# Changing a minibinder's interface with thioredoxin

The binder covers a patch of thioredoxin made up of the tryptophan-bearing active-site loop, neighboring loops and parts of the adjacent helices. This surface mixes nonpolar side chains with charged groups and exposed backbone.

Target sequence: MGDHGNVKIVTDKSDLEKILKDAGGKLVIIDFSAKWCGPCKNIHPKYTALSSQYSDAVFLTVDVDDAEEIAAAYDVSSMPTFVFVKNGKSVERFSGANPTKLEEMINKLK

The starting design is a helical minibinder of 65 residues: DFIKKYKEKRKKAEELVKNSDDEEVLYEFFKEFYLFVTGLDDDENYYEYEDDVREMMEYFINKNR

Structure prediction before any mutation:
């Protein structure tokens, strides 16, 4: 993963918990992906662009091979999966590389 | 549990690439693994995945041989 815009890669569960606490009421998006996942790679440019466009939200990426504890805690069922968190609680999620739905969800939850 | 099944398939993939160089055996295993992870339907033609499956194979081969 080269240029990630304002996307932060998280591997340690305690770091994720700190990020979620510090975000407070801001929307946090968590992208669960893997390096070899084609659909994940296909939506990544849009995810990166959205991270710059919606700078008042926090955009995270979790690689399931590098962050197994986090992936298990969120009960991911396929990749990519986008989990939307507010006030430390998952408020929405969806799976699949759907860039239109991703932007719509951000606008509704921000 | 997806993550548990994912880990099991990853472990089998690692063992398979160490124990076989039969491309057709490898491709069929990694196609199943890829479809399991992505949720893509084998008969859905909107997205072409063969190159992605072969890239996945190469990732595991390079990491485990």
């Amino acid at each position: 993963m080269g240029d990630h815009g304002n996307v932060k890669i998280v591997t340690d569960k305690s770091d994720l918990e700190k990020i979620l606490k510090d975000a407070g009421g801001k929307l946090v998006i968590i992208d669960f992906s893997a390096k070899w996942c084609g659909p994940c790679k296909n939506i990544h440019p849009k995810y990166t662009a959205l991270s710059s466009q919606y700078s008042d939200a926090v955009f995270l990426t979790v690689d399931v091979d590098d962050a197994e504890e986090i992936a298990a805690a969120y009960d991911v069922s396929s990749m990519p999966t986008f989990v939307f968190v507010k006030n430390g609680k998952s408020v929405e999620r969806f799976s699949g590389a759907n860039p239109t739905k991703l932007e719509e969800m951000i606008n509704k939850l921000k | 549990d997806f993550i548990k099944k994912y880990k099991e398939k990853r472990k089998k993939a690692e063992e398979l690439v160490k124990n076989s160089d039969d491309e057709e055996v490898l491709y069929e295993f990694f196609k199943e693994f890829y479809l399991f992870v992505t949720g893509l339907d084998d008969d859905e033609n909107y997205y072409e995945y063969e190159d992605d499956v072969r890239e996945m194979m190469e990732y595991f081969i390079n990491k485990n041989r």

All structures and effects on binding described here come from computation, not experiment. Each variant is made from, and compared with, the best design so far, called the reference.

## Y6N+V37Y+Y59K

This combination is predicted to be deleterious. In the reference, all three binder residues touch target W36. Binder Y6 also contacts target V64 and M79 and hydrogen-bonds to D65, while binder V37 forms a backbone hydrogen bond with target M79. The variant cannot be placed reliably on the target, so its contacts are unknown and no single change can be blamed. The starting design remains the reference.

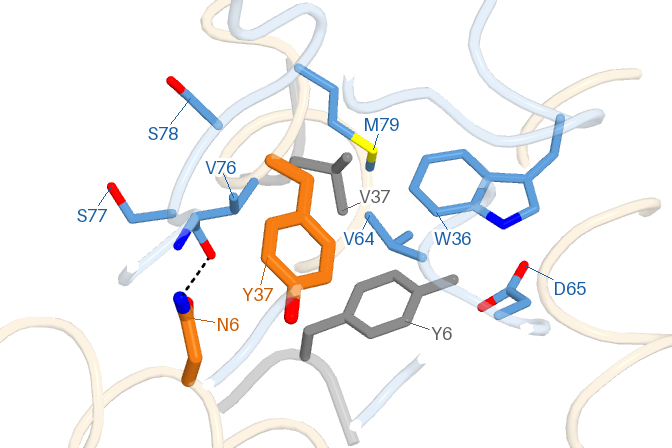
V37Y and Y6N, with old side chains in gray, new ones in orange and target residues, including W36, D65 and M79, in blue. Dashes in these pictures mark polar contacts in a single prediction; only those that persist from model to model count as bonds in the text.

## R10K+E55S+Y59I

These changes are predicted to be neutral and are not kept. In binder helix 1, R10 forms salt bridges with target D65 and E68, whereas lysine pairs only with D65. In helix 3, serine loses the bridge from E55 to target K41, and I59 still touches target W36. Those two lost bridges seem to add little, perhaps because water competes for exposed charges.

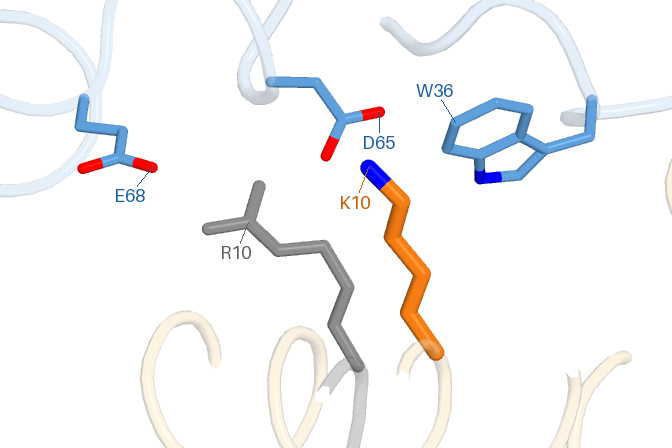
R10K beside target W36, D65 and E68.

## I3F+Y34A+Y47H

The predicted effect is neutral, so the reference stands. Phenylalanine at position 3 in helix 1 keeps the contact with target A71 and adds V64. Trimming Y34 in helix 2 removes its contact with target P39, while binder D52 settles against target G38 and P39. Loop position 47 makes no lasting contact either way. Gains and losses may cancel.

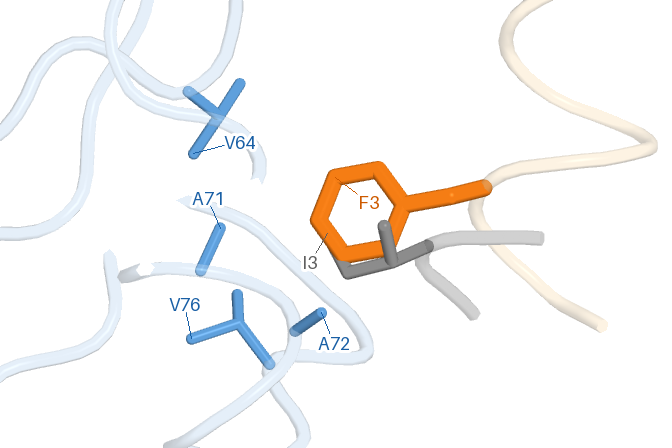
I3F with target V64, A71, A72 and V76.

## D1H+L40Y+Y59M

This variant is also predicted to be neutral and is set aside. Binder positions 1 and 40 lie in loops and engage the target neither before nor after. Methionine at 59 preserves the contact with target W36 and reaches K41, suggesting that an aromatic ring is not essential there.

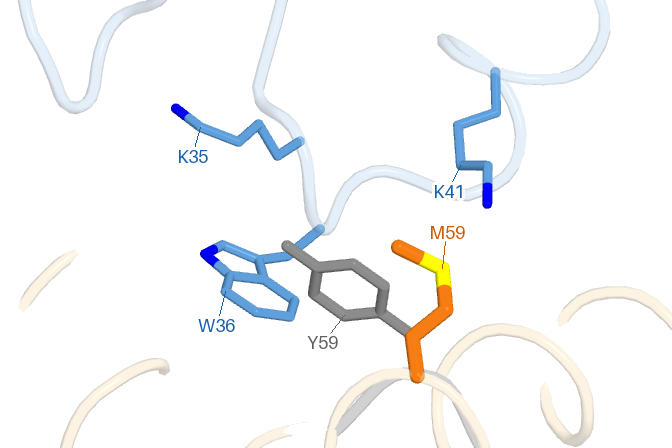
Y59M near target K35, W36 and K41, with the old binder laid onto the new pose.

## D52L

On its own, D52L is predicted to be neutral. The aspartate in helix 3 only grazes target G38, while leucine rests against G38 and P39. A nonpolar side chain suits that surface chemically, but the added contact brings no clear gain, and the reference keeps D52.

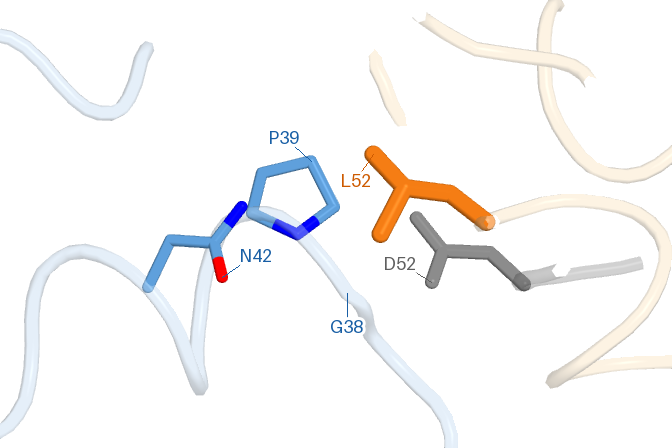
D52L beside target G38, P39 and N42.

## I3V+Y34Q+E55K

Together these are predicted to be neutral, and none is carried forward. Binder V3 touches target A72 as well as A71, while Q34 only brushes target G38 and P39, loosening the tyrosine's contact. Reversing the charge at binder position 55 removes the salt bridge to target K41, another hint that this pair is dispensable.

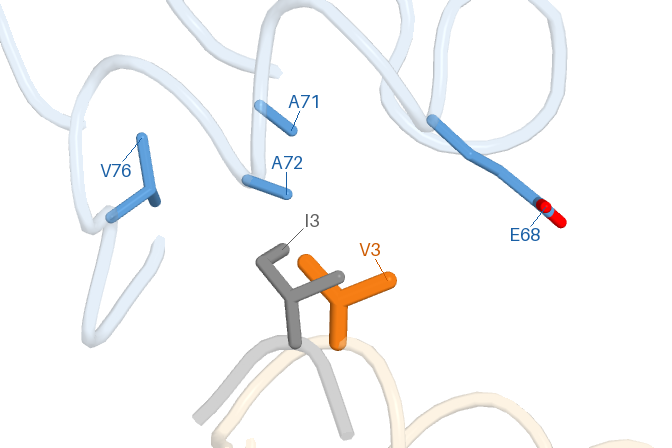
I3V with target E68, A71, A72 and V76.

## F60L

The prediction for F60L is neutral. The phenylalanine in helix 3 lies against target W36, and leucine makes no stable contact in its place. This particular contact with the tryptophan therefore appears to contribute little. The reference retains F60.

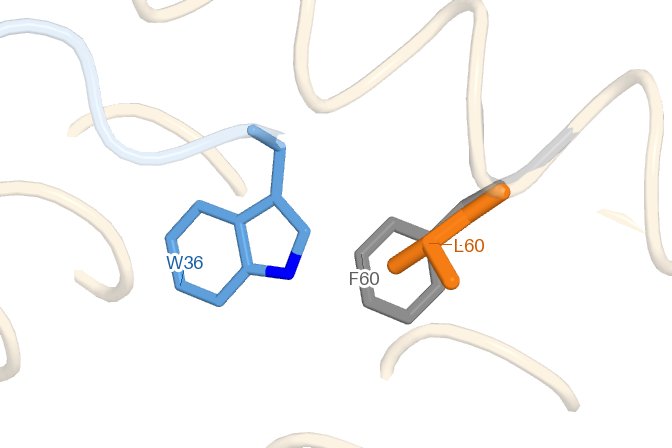
F60L next to target W36.

## M56F

Swapping M56 for phenylalanine is predicted to be neutral and is not adopted. Either side chain reaches target W36 from helix 3. Elsewhere, binder Y34 gains a hydrogen bond to the backbone of target G38 and binder Y6 loses touch with target V64, possibly an even trade.

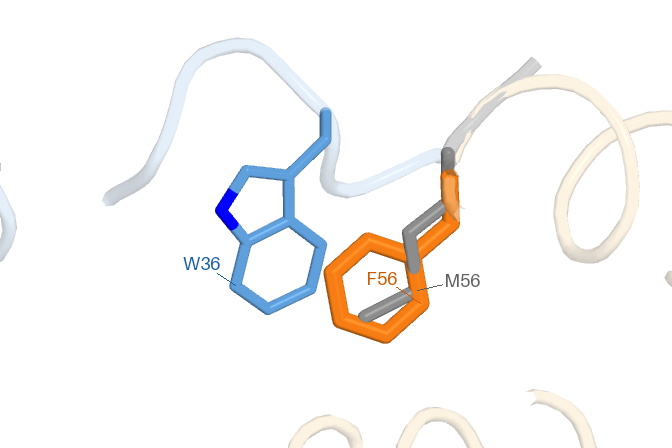
M56F next to target W36.

## I3M

This single change is predicted to be strongly beneficial. Isoleucine contacts only target A71, whereas methionine lies across V64, E68, A71 and A72. Its long, flexible, unbranched side chain probably follows this surface better than a rigid ring or a branched residue can. Phenylalanine and valine each reached only two of those residues, though both came with other changes. The I3M variant becomes the reference.

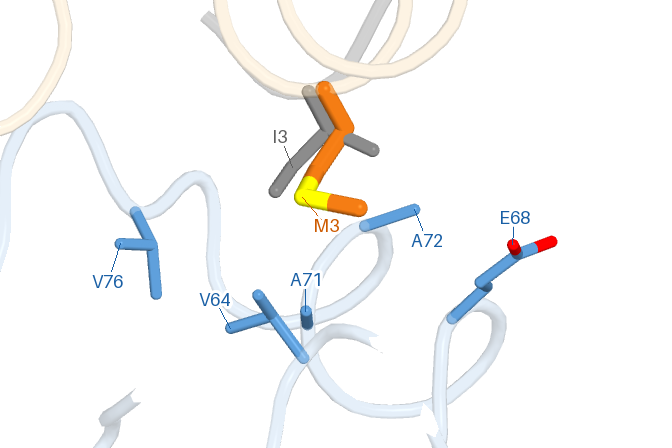
I3M among target V64, E68, A71, A72 and V76.

## Y47W

Added to the new reference, Y47W is predicted to be neutral. Neither aromatic residue at this binder loop position holds a contact with thioredoxin, so the larger ring presumably has nothing to bury against. Y47 stays.

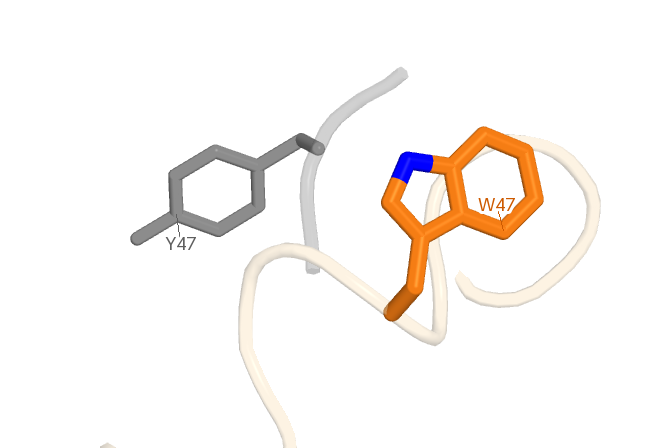
Y47W with the old binder laid onto the new pose and no target residue near enough to draw.

## V37I

V37I is predicted to be deleterious and is dropped. At this helix 2 position, both residues touch target W36 and M79 and form the backbone hydrogen bond with M79. The contacts alone do not explain the loss, although the extra carbon may crowd a spot where the two backbones come close.

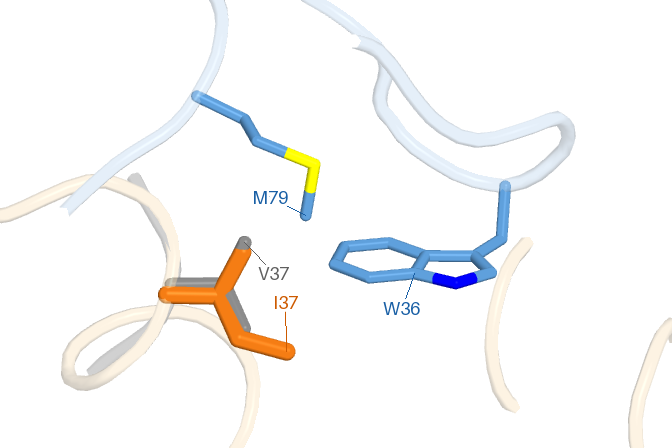
V37I beside target W36 and M79.

## Y34L+T38Y+D52H

This set is predicted to be deleterious, leaving the reference unchanged. All three positions border target P39. Binder L34 loses the tyrosine's contact with it, Y38 keeps the threonine's, and H52 meets it more fully than aspartate does. Since earlier variants tolerated losing Y34, the bulky ring at 38 in helix 2 is a plausible culprit, but no variant isolates it.

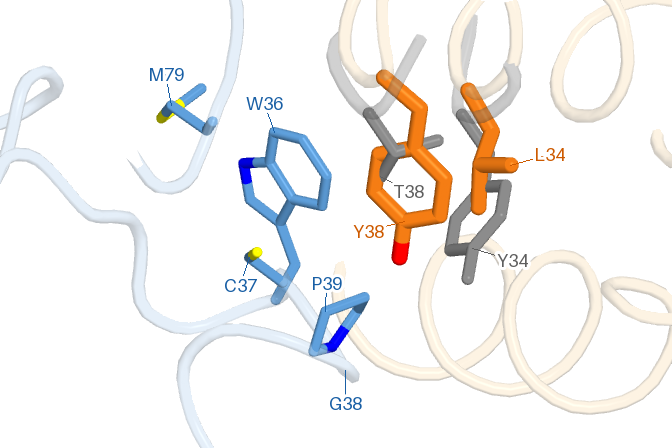
T38Y and Y34L with target W36, C37, G38, P39 and M79.

## V37G

Removing the side chain with V37G is predicted to be strongly beneficial. Glycine gives up the valine's packing against target W36 and M79 but keeps the backbone hydrogen bond to M79. Meanwhile, binder Y34 and T38 both gain contact with target W36.

Glycine usually costs a helix some stability. Here it probably lets helix 2 sit closer around the tryptophan, a reading that also fits the poorer results with isoleucine and, in combination, tyrosine. The reference now carries I3M+V37G.

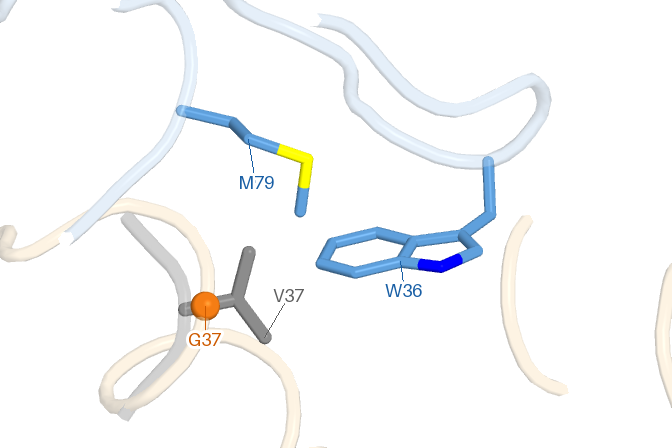
V37G beside target W36 and M79.

## K7R+G37I+M56I

These three are predicted to be strongly deleterious and are discarded. In helix 1, R7 adds a salt bridge to target E68, but binder R10 loses its own. Binder I37 keeps the backbone hydrogen bond and touches target C37 and M79, while binder Y34 and T38 lose target W36. Binder I56 only skims that tryptophan, where methionine rests against it. Renewed crowding at binder position 37 fits the earlier results, though the other changes may contribute.

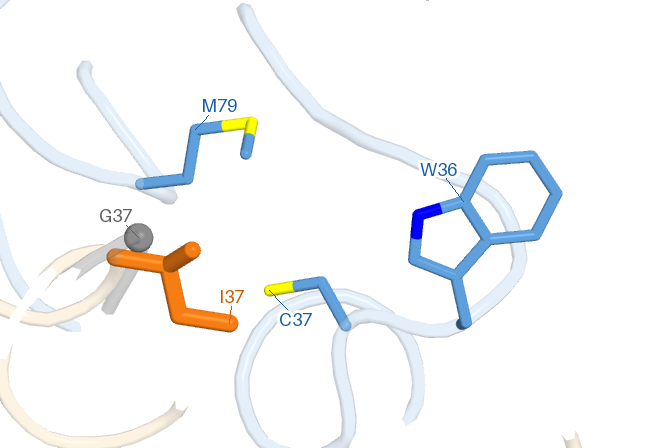
G37I with target W36, C37 and M79.

## Y34F+Y46P+E48Q

This combination is predicted to be beneficial, and all three changes enter the reference. Binder F34 touches target W36 and P39 just as tyrosine does. Loop position 46 and helix 3 position 48 have no persistent target contact before or after, so the contacts leave the gain unexplained. Shedding a hydroxyl beside nonpolar rings could help, as could stiffening the loop with proline, but the effects cannot be separated.

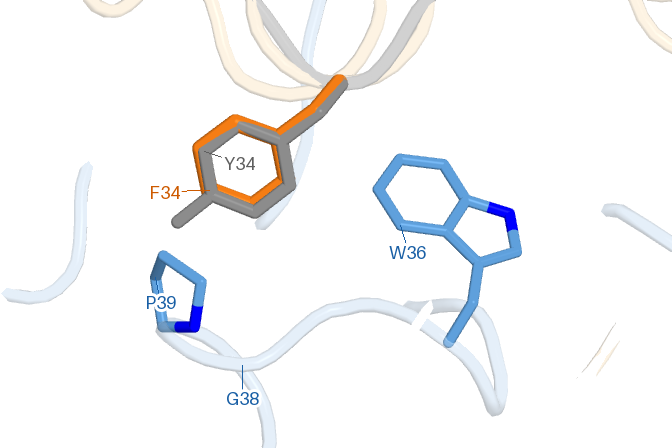
Y34F near target W36, G38 and P39.

## D52A

D52A is predicted to be neutral and is not retained. Alanine loses the aspartate's glancing contacts with target G38 and P39, and the salt bridge from binder E55 to target K41 also disappears. As with D52L, this edge of the interface looks tolerant.

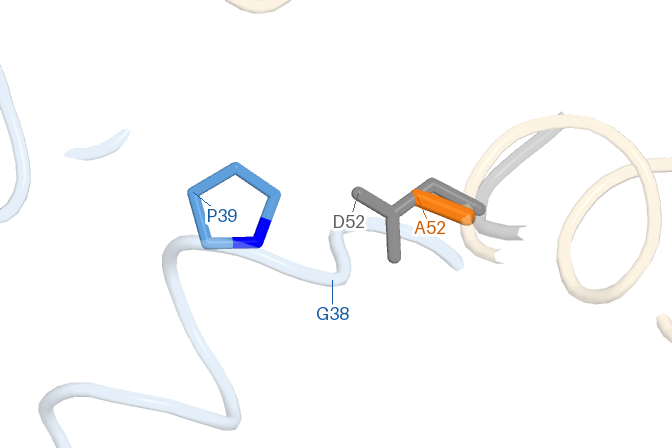
D52A beside target G38 and P39.

## The final design and what thioredoxin asks of a binder

The best design carries I3M+Y34F+V37G+Y46P+E48Q. It is predicted to bind far better than the start, and its interface is modelled with confidence.

Final sequence: DFMKKYKEKRKKAEELVKNSDDEEVLYEFFKEFFLFGTGLDDDENPYQYEDDVREMMEYFINKNR

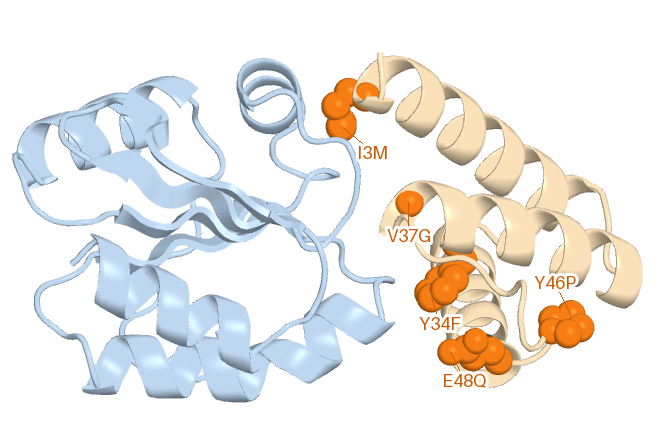
The final complex, with thioredoxin in pale blue, the binder in pale orange and side chains that differ from the start as orange spheres.

The predictions most clearly favor two features, each supported by a single change. One is a flexible, nonpolar methionine at binder position 3, spanning target V64, E68, A71 and A72. The other is glycine at binder position 37, which keeps the backbone hydrogen bond to target M79 and appears to make room for binder F34 and T38 against target W36.

The favored model also keeps binder F2 against target V76, S77 and S78, binder Y6 hydrogen-bonded to target W36 and D65, and the basic K7 and R10 of helix 1 by the target's acidic patch. None of these was varied alone. In helix 3, sizable hydrophobic residues at 56, 59 and 60 flank target W36 and accept some substitution.

The predictions argue against bulk at binder position 37 and, less certainly, against a large ring at 38, a branched residue at 56 or the loss of Y6. They show little to gain from the changes tried at 47, 52 and 55. On this surface, close fit appears to matter more than simply adding contacts.